The surface covered by this nanobody is a largely helical patch on an anti-sigma factor antagonist from Chlamydia. Leucine, alanine, isoleucine and valine give the patch a nonpolar floor, bordered by arginine, lysine and a few neutral polar residues.

Target sequence: MEWIAREYKNIFIVSLKGDMDAVTVPALEEFLTKSIAKGRVNVLLNMEKVFYMSSAGLRTLLSLAKLTQNHNGKLCICCLRDEVADIIRIAGLDKVITIRKAEQESFSDF

Starting nanobody: EVQLVESGGGVVQPGRSLRLSCAASGFNFLFSELHWVRQAPGKGLEWIGNILLKTITEYNPSLKSLVTISRDDSTNTLYLQMNSLRAEDTAIYYCARSDNILDGSEDGIDAIDSWGKGTLVTVSS

Predicted starting complex, target first:
Amino acid sequence: MEWIAREYKNIFIVSLKGDMDAVTVPALEEFLTKSIAKGRVNVLLNMEKVFYMSSAGLRTLLSLAKLTQNHNGKLCICCLRDEVADIIRIAGLDKVITIRKAEQESFSDF
Amino acid sequence: EVQLVESGGGVVQPGRSLRLSCAASGFNFLFSELHWVRQAPGKGLEWIGNILLKTITEYNPSLKSLVTISRDDSTNTLYLQMNSLRAEDTAIYYCARSDNILDGSEDGIDAIDSWGKGTLVTVSS
């Protein structure tokens, strides 16, 4: 799991690459938890290059969504591949996290 | 205030099925890990299983073939489906909540921070 982080206005945009599973998510979660604690509470995850999502990945996304909300911020996701989008919808995570097709569509959610 | 209210208990014949419900309020249902636990007469607590979101379930290995946990997020309701009931399934059944979702617990009970009052299921002919 790799990522590139950047800021646009009040949004912390993190482009993810790789699989989201029990092995890969701990480092990502630590990075985002620290970033949120430093005030980057509006987080947009670009998941265009994420090809696999496990239960551990879903737990991590739910936990980060809860963490941003506790800091009066928001977690949004964009650019999901169809297979990952299906997993998120079946689990019901789309009712917790705002999901858009593209980064630009996400900017008005913050 | 957290409220968990179980229903659907009662007397049921051996071999039958029963579905228990738990109405939840006072917390964010979507962010919570929910549990079923039972206590047979004169016995300790036995963790049945948990659910996070709609699809992340864990079960007590000794019960996994007999039970199914599900949830309805539109009505904030947790369900326990029990099949092929036996006299040994006579117990008080509790709905429970864990606020900590990062440390998934296979033991289950140590993570629980809120409990319902329970509903009695008696399996008797």
């Amino acid at each position: 799991m790799e990522w590139i982080a950047r800021e646009y206005k009040n949004i912390f945009i993190v482009s993810l690459k790789g699989d989201m599973d029990a092995v890969t998510v701990p480092a990502l979660e630590e990075f985002l938890t620290k970033s949120i604690a430093k005030g980057r509470v509006n987080v947009l995850l670009n998941m265009e290059k994420v090809f696999y999502m496990s239960s551990a990945g879903l737990r991590t996304l739910l936990s980060l969504a809860k963490l941003t909300q506790n800091h009066n911020g928001k977690l949004c996701i964009c650019c999901l591949r169809d297979e990952v989008a299906d997993i998120i919808r079946i689990a019901g995570l789309d009712k917790v996290i705002t999901i858009r097709k593209a980064e630009q569509e996400s900017f008005s959610d913050f | 205030e957290v409220q968990l209210v179980e229903s659907g208990g009662g007397v049921v014949q051996p071999g039958r099925s029963l579905r228990l419900s738990c109405a939840a309020s006072g917390f964010n249902f979507l962010f919570s890990e929910l549990h079923w636990v039972r206590q047979a007469p004169g016995k300790g607590l036995e963790w049945i299983g948990n659910i996070l979101l709609k699809t992340i379930t864990e079960y007590n290995p000794s019960l996994k073939s007999l039970v199914t946990i599900s949830r309805d997020d539109s009505t904030n309701t947790l369900y326990l489906q029990m099949n092929s009931l036996r006299a040994e399934d006579t117990a008080i059944y509790y709905c429970a909540r864990s606020d900590n979702i990062l440390d998934g617990s296979e033991d289950g009970i140590d993570a629980i921070d809120s409990w319902g009052k329970g509903t009695l299921v008696t399996v008797s002919s």

Residues are numbered sequentially along each chain, not by an antibody convention. All structures and binding effects here come from computation, and experiments might show something different.

Initially the binder's CDR1 loop lies against target Leu62, Ala65, Lys66, Gln69 and Val96. CDR2 covers the target from Ser55 to Leu62 and around Ala91, while CDR3 meets it between Arg59 and Lys66. Each variant is built on and compared with the current lead, at first the starting nanobody, and all substitutions are in the binder.

## Variant 1: L30W/F31T

L30W/F31T is predicted to weaken binding greatly. In the lead, binder Leu30 rests on target Val96, and the Phe31 ring lies among target Leu62, Ala65, Lys66, Gln69 and Val96. Threonine is probably too small to cover that area, and tryptophan may crowd its neighbors, but the variant has no reliable modelled pose to check either idea.

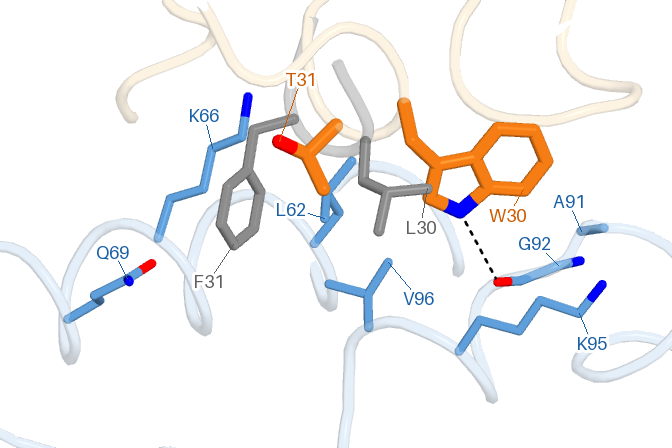
F31T and L30W near target Leu62, Lys66 and Val96, with old side chains gray, new ones orange and target residues blue. In every panel, a dashed line is a polar contact in that particular model; the discussion ignores those that don't recur across predictions.

## Variant 2: L30F/F31Q/T55V/I56Q

L30F/F31Q/T55V/I56Q scores far below the current lead. Glutamine replaces both binder Phe31 and binder Ile56, which lies against target Ser55, Leu58 and Arg59. Burying polar amides on nonpolar surface is a plausible cost, although the complex is too uncertain to separate the four changes.

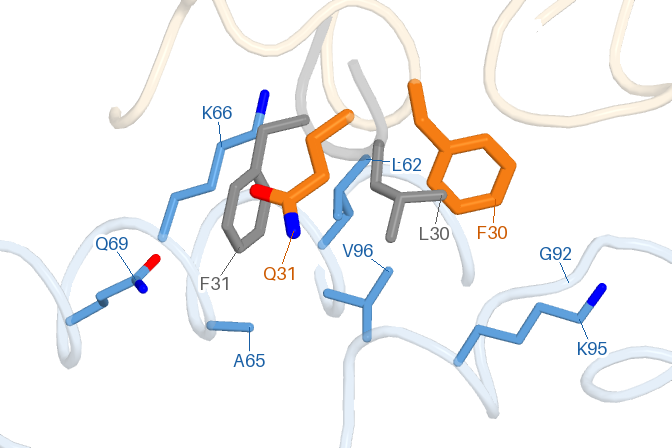
F31Q and L30F beside target Leu62, Ala65, Lys66 and Val96.

## Variant 3: L30D/K54E

With L30D/K54E, predicted affinity falls sharply. Binder Lys54 makes a backbone-to-backbone hydrogen bond with target Ala91 and sits near target Lys95, so reversing its charge could relieve repulsion. However, aspartate puts a carboxylate where binder Leu30 meets target Val96. Stripping water from the new charges may outweigh any attraction, though no dependable pose emerges.

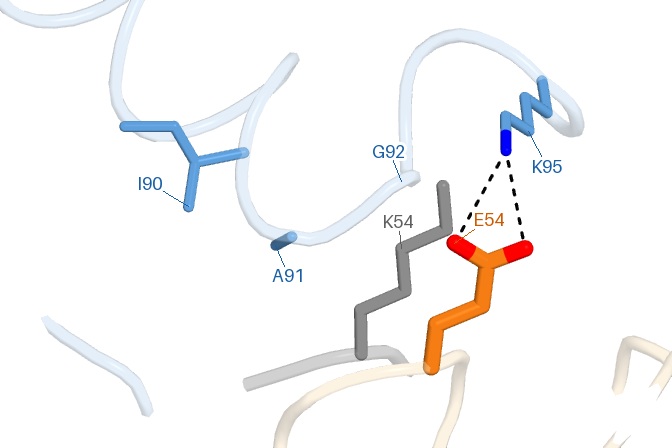
K54E with target Ile90, Ala91, Gly92 and Lys95.

## Variant 4: L30G/T55I

L30G/T55I is disfavored by the calculation. Binder Ile55 keeps threonine's contacts with target Ile90 and Ala91, whereas Gly30, lacking a side chain, only grazes target Leu62 and Val96. Lost packing at position 30, perhaps with a looser loop, is the likelier cause.

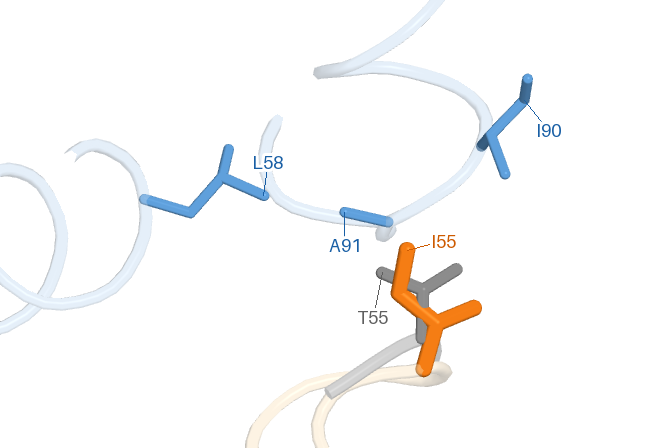
T55I beside target Leu58, Ile90 and Ala91.

## Variant 5: T55Q/I101L

The predicted effect of T55Q/I101L is strongly negative. Binder Gln55 gives up threonine's fit against target Ile90 and Ala91, retaining just a light touch on Ile90. Binder Leu101 still covers target Leu62 and Ser63 but loses a backbone hydrogen bond to Arg59. A long polar side chain may suit position 55 poorly, but neither substitution is tested alone.

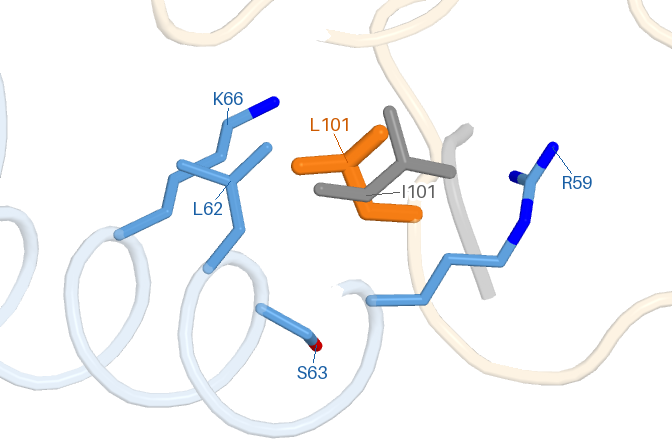
I101L with target Arg59, Leu62, Ser63 and Lys66.

## Variant 6: L30I/I56L

L30I/I56L scores about level with the current lead and is not carried forward. Binder Ile30 still meets target Val96, and Leu56 retains target Ser55 and Leu58. Contact lapses between position 56 and target Arg59, and between binder Thr55 and target Ala91. These exchanges between isomers preserve size and nonpolar character, which probably explains the tolerance.

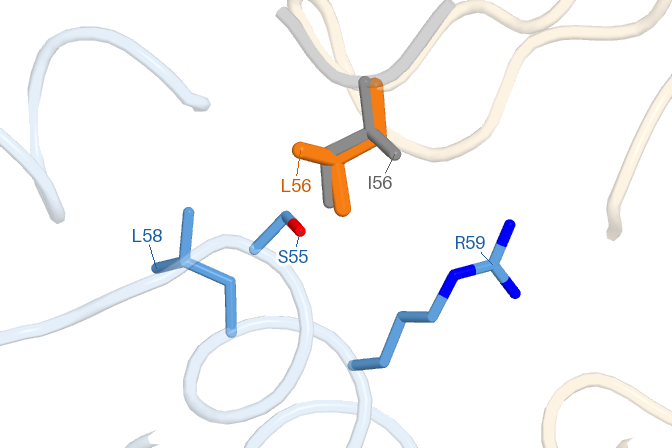
I56L against target Ser55, Leu58 and Arg59.

## Variant 7: F31T/L52I/I56F/I101L

F31T/L52I/I56F/I101L is predicted to weaken binding severely. It removes the binder's Phe31 ring and reshapes three side chains that lie along the target helix bearing Arg59 and Leu62. The nanobody cannot be placed with confidence, so lost coverage at 31 and excess bulk at 56 remain conjectures.

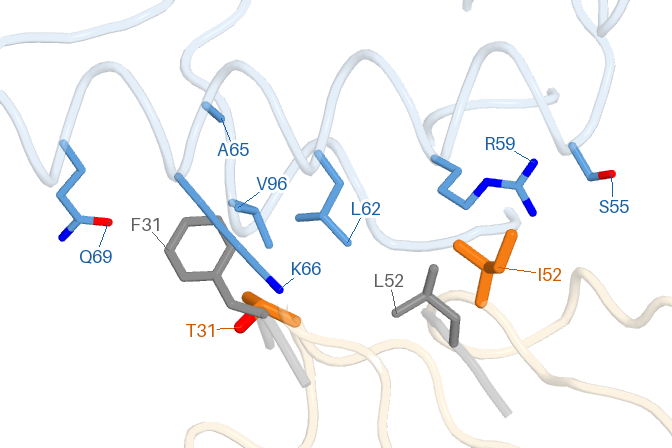
F31T and L52I near target Arg59, Leu62, Lys66 and Val96.

## Variant 8: F31W/L52M

Predicted affinity falls steeply with F31W/L52M. Binder Trp31 keeps most of phenylalanine's partners but loses target Leu62, while Met52 adds target Leu58 to Arg59 and Leu62. Elsewhere, binder Thr55 leaves target Ile90 and Ala91, and binder Asp99 loses its backbone hydrogen bond to target Lys66.

A new salt bridge from binder Glu58 to target Arg59, and contact from binder Ile101 to target Leu67, do not compensate. The larger or longer side chains may shift the whole binder out of its close fit.

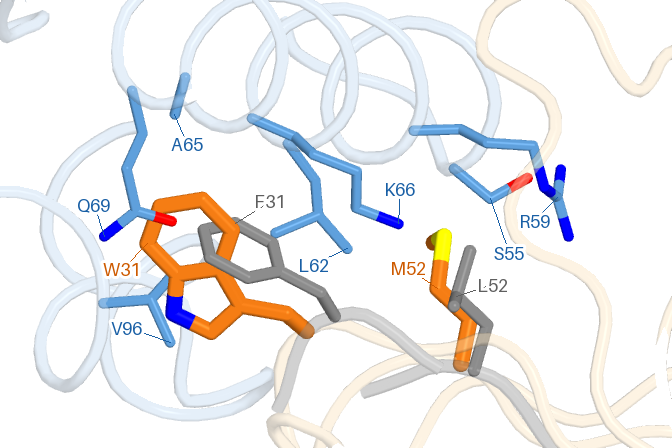
F31W and L52M with target Arg59, Leu62, Lys66 and Gln69.

## Variant 9: L52Q/I56H

L52Q/I56H is heavily disfavored by the calculation. In the lead, binder Leu52 and Ile56 together cover target Ser55, Leu58, Arg59 and Leu62. More polar replacements probably match the two target leucines badly, though there is no trustworthy pose to inspect.

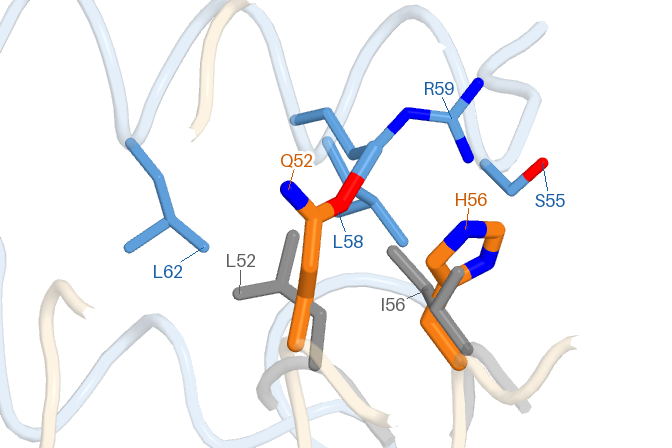
I56H and L52Q beside target Ser55, Leu58, Arg59 and Leu62.

## Variant 10: L52F/L53F/K54Q/L102F

L52F/L53F/K54Q/L102F scores far below the current lead. Three binder leucines become aromatic, including Leu53, which nestles among target Leu62, Ala91 and Leu93. Adjacent rings at 52 and 53 may overfill the available space, but the binding geometry is unresolved and no single change can be blamed.

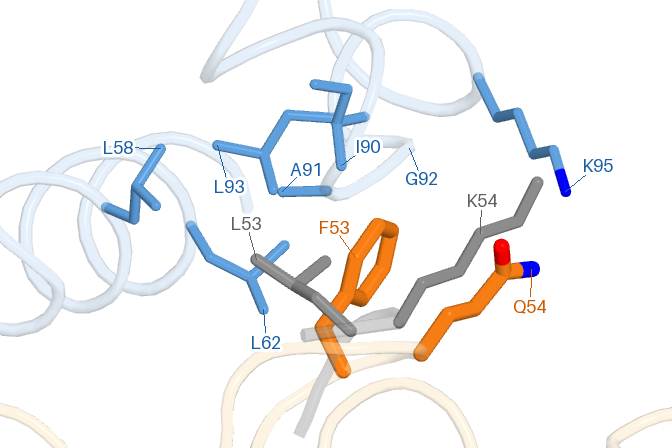
L53F and K54Q near target Leu62, Ala91, Leu93 and Lys95.

## Variant 11: L30V/L102T

L30V/L102T leaves predicted affinity essentially unchanged, and the lead stays. Binder Val30 maintains contact with target Val96. Binder Thr102 loses leucine's hold on target Ser63, and the backbone hydrogen bond between binder Ile101 and target Arg59 disappears, suggesting that neither interaction is essential.

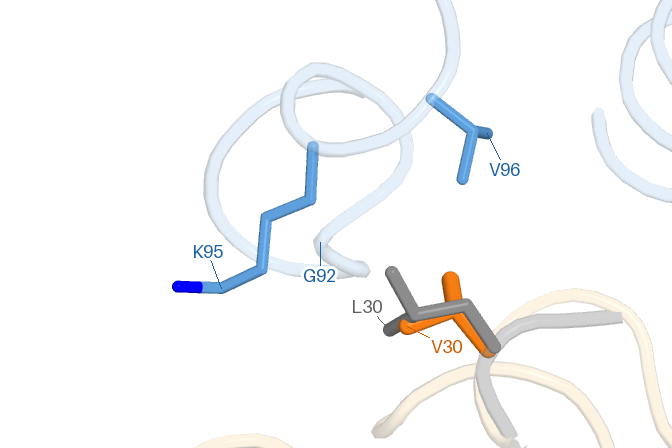
L30V with target Gly92, Lys95 and Val96.

## Variant 12: E33Y/L102D

E33Y/L102D is predicted to strengthen binding and becomes the current lead. Binder Tyr33 only brushes target Arg59, where glutamate formed a salt bridge, and Asp102 scarcely reaches target Ser63. Binder Ile101 gains contact with target Lys66, while binder Asp99 loses its backbone hydrogen bond to that lysine. These contacts, mostly losses, do not explain the gain.

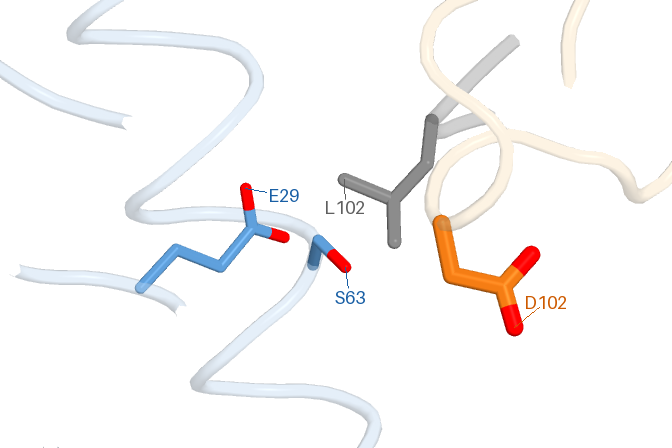
L102D with target Glu29 and Ser63.

## Variant 13: L34M/N100I

The predicted effect of L34M/N100I is neutral, and the pair is not retained. Binder position 34 has no lasting target contact before or after. Unlike asparagine, binder Ile100 settles on target Leu62, Ser63 and Lys66, but its neighbor Ile101 lets go of Leu62 and Ser63. Binder Leu30 also loses a contact it makes with target Lys95 in the lead. One isoleucine seems largely to take over the other's role.

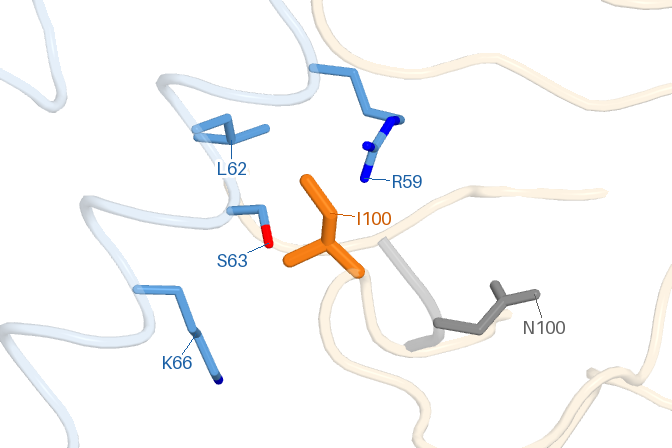
N100I beside target Arg59, Leu62, Ser63 and Lys66.

## Variant 14: L53T/I56F

L53T/I56F has a large negative predicted effect. Threonine shortens binder Leu53 and brings a hydroxyl toward target Leu62, Ala91 and Leu93, while phenylalanine adds bulk where binder Ile56 meets target Ser55 and Leu58. One site may be underfilled and the other crowded, although the variant yields no convincing pose of its own.

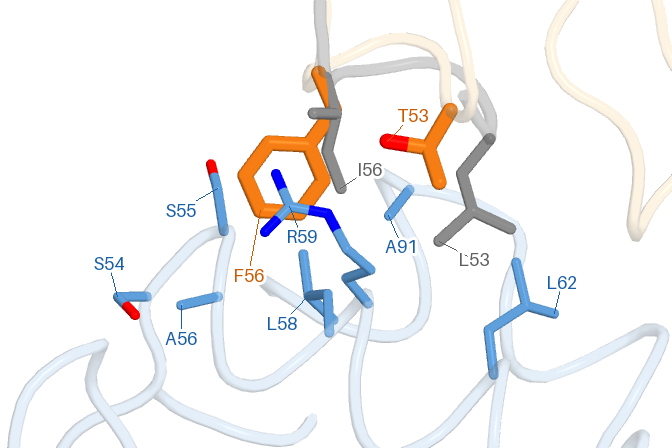
I56F and L53T, laid onto the earlier design's pose, near target Ser55, Leu58, Leu62 and Ala91.

## Variant 15: L30I/S32Y/K54L/N100I

Predicted affinity rises with L30I/S32Y/K54L/N100I, and all four substitutions enter the current lead. Binder Leu54 preserves the backbone hydrogen bond and packing with target Ala91, adds Gly92, and removes a positive charge near target Lys95. Binder Tyr32 lightly touches target Lys66, which serine did not engage. Binder Ile30 holds target Val96 but not Lys95, and Ile100 again displaces Ile101 from target Leu62 and Ser63.

Since L30I and N100I each appeared in a neutral variant, K54L and S32Y are the likelier contributors, but neither is isolated.

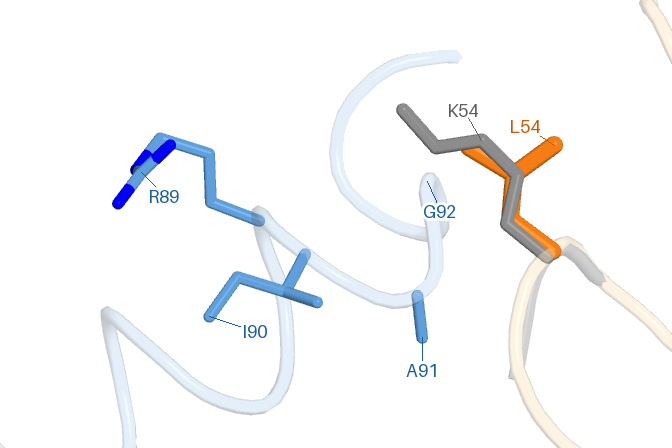
K54L against target Arg89, Ile90, Ala91 and Gly92.

## Variant 16: I100F/I101H

I100F/I101H scores above the current lead and replaces it. Binder Phe100 covers target Leu62, Ser63 and Lys66 as isoleucine did, and also reaches Arg59. Binder His101 leaves target Lys66 and merely skims Arg59, while binder Glu106 gains a salt bridge to that arginine. The broader ring and the new ion pair could both contribute.

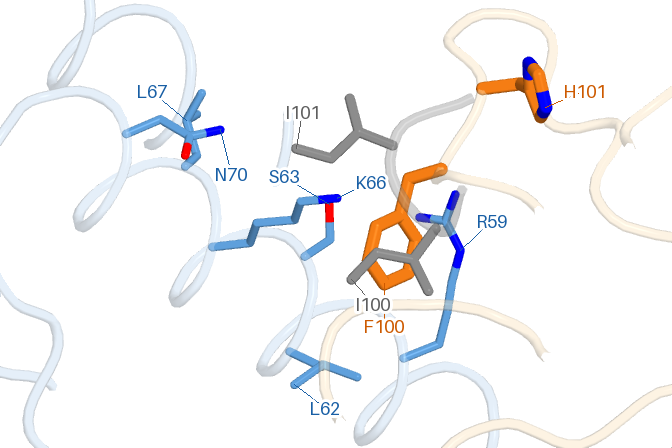
I100F and I101H with target Arg59, Leu62, Ser63 and Lys66.

## Variant 17: T55V/F100I/E106S/G108P

T55V/F100I/E106S/G108P is predicted to weaken binding. Binder Val55 keeps threonine's contacts, and position 108 stays off the interface. At target Arg59, binder Ile100 trades the ring's packing for a backbone hydrogen bond, and Ser106 gives up the salt bridge. Binder Tyr32 also loses its packing against target Lys66. Reduced engagement of Arg59 is a reasonable explanation, though proline may also distort CDR3.

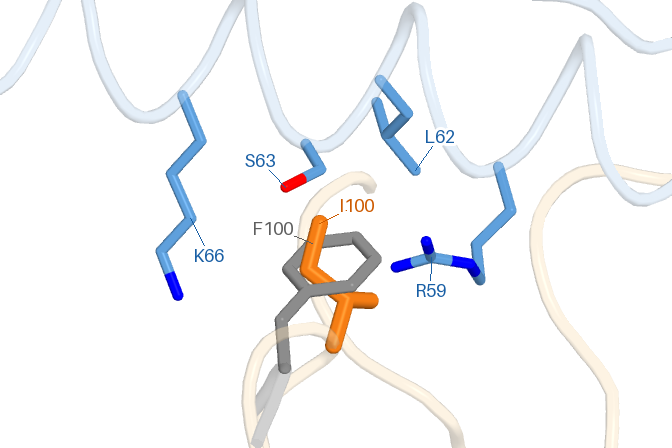
F100I beside target Arg59, Leu62, Ser63 and Lys66.

## Variant 18: F31I/Y32D

F31I/Y32D is strongly disfavored by the calculation. Binder Ile31 retains target Leu62, Lys66 and Val96 and adds a backbone hydrogen bond to Lys66, but misses Ala65 and Gln69. Binder Asp32 forms a salt bridge with target Lys66 as binder Asp99 loses its own, and binder Asp73 pairs with target Lys95. Binder Ile30 slips from target Val96 to Lys95, and binder Thr55 loses target Ala91. The new polar contacts apparently cannot repay the lost packing.

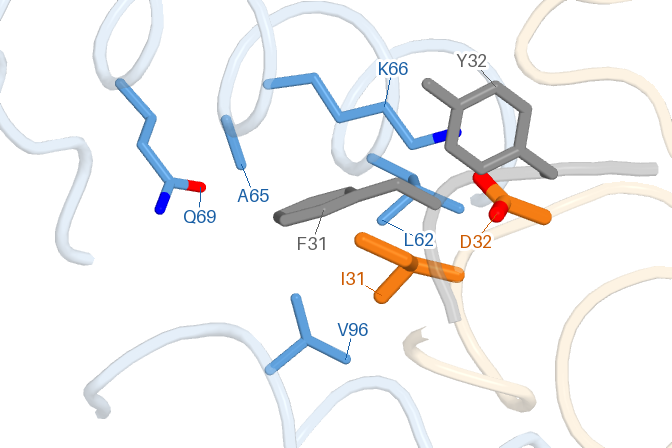
F31I and Y32D among target Leu62, Ala65, Lys66, Gln69 and Val96.

## What the predictions favor

The best design is variant 16, which scores far above the starting nanobody and carries L30I/S32Y/E33Y/K54L/N100F/I101H/L102D.

Final sequence: EVQLVESGGGVVQPGRSLRLSCAASGFNFIFYYLHWVRQAPGKGLEWIGNILLLTITEYNPSLKSLVTISRDDSTNTLYLQMNSLRAEDTAIYYCARSDFHDDGSEDGIDAIDSWGKGTLVTVSS

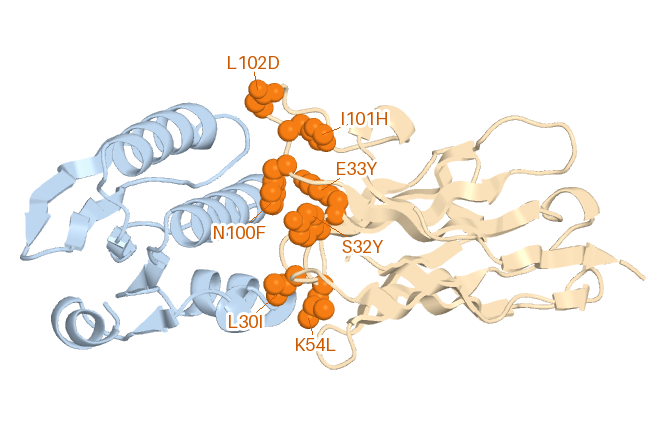
The whole final complex, with the target pale blue, the binder pale orange and side chains that differ from the start as orange spheres.

In this confidently modelled interface, CDR1 and CDR2 cover the target's nonpolar floor. The predictions favor phenylalanine at binder position 31: every variant replacing it fares far worse, though always alongside other changes. Position 30 accepts leucine, isoleucine or valine against target Val96. In CDR2, the favored pattern is leucine at 52 and 53 around target Leu62, leucine at 54 with its backbone bonded to target Ala91, compact threonine at 55, and isoleucine or leucine at 56.

Along the target's Arg59 and Lys66, the predictions favor aromatic packing supported by acidic partners. Binder Phe100 spans both residues, Tyr32 lies against the lysine, and Asp99 and Glu106 pair with the lysine and arginine respectively.

The disfavored combinations suggest avoiding glycine, charge or rings at binder position 30, polar or aromatic side chains at 52, 53 and 56, a long polar residue at 55, and salt bridges gained at the expense of close nonpolar packing.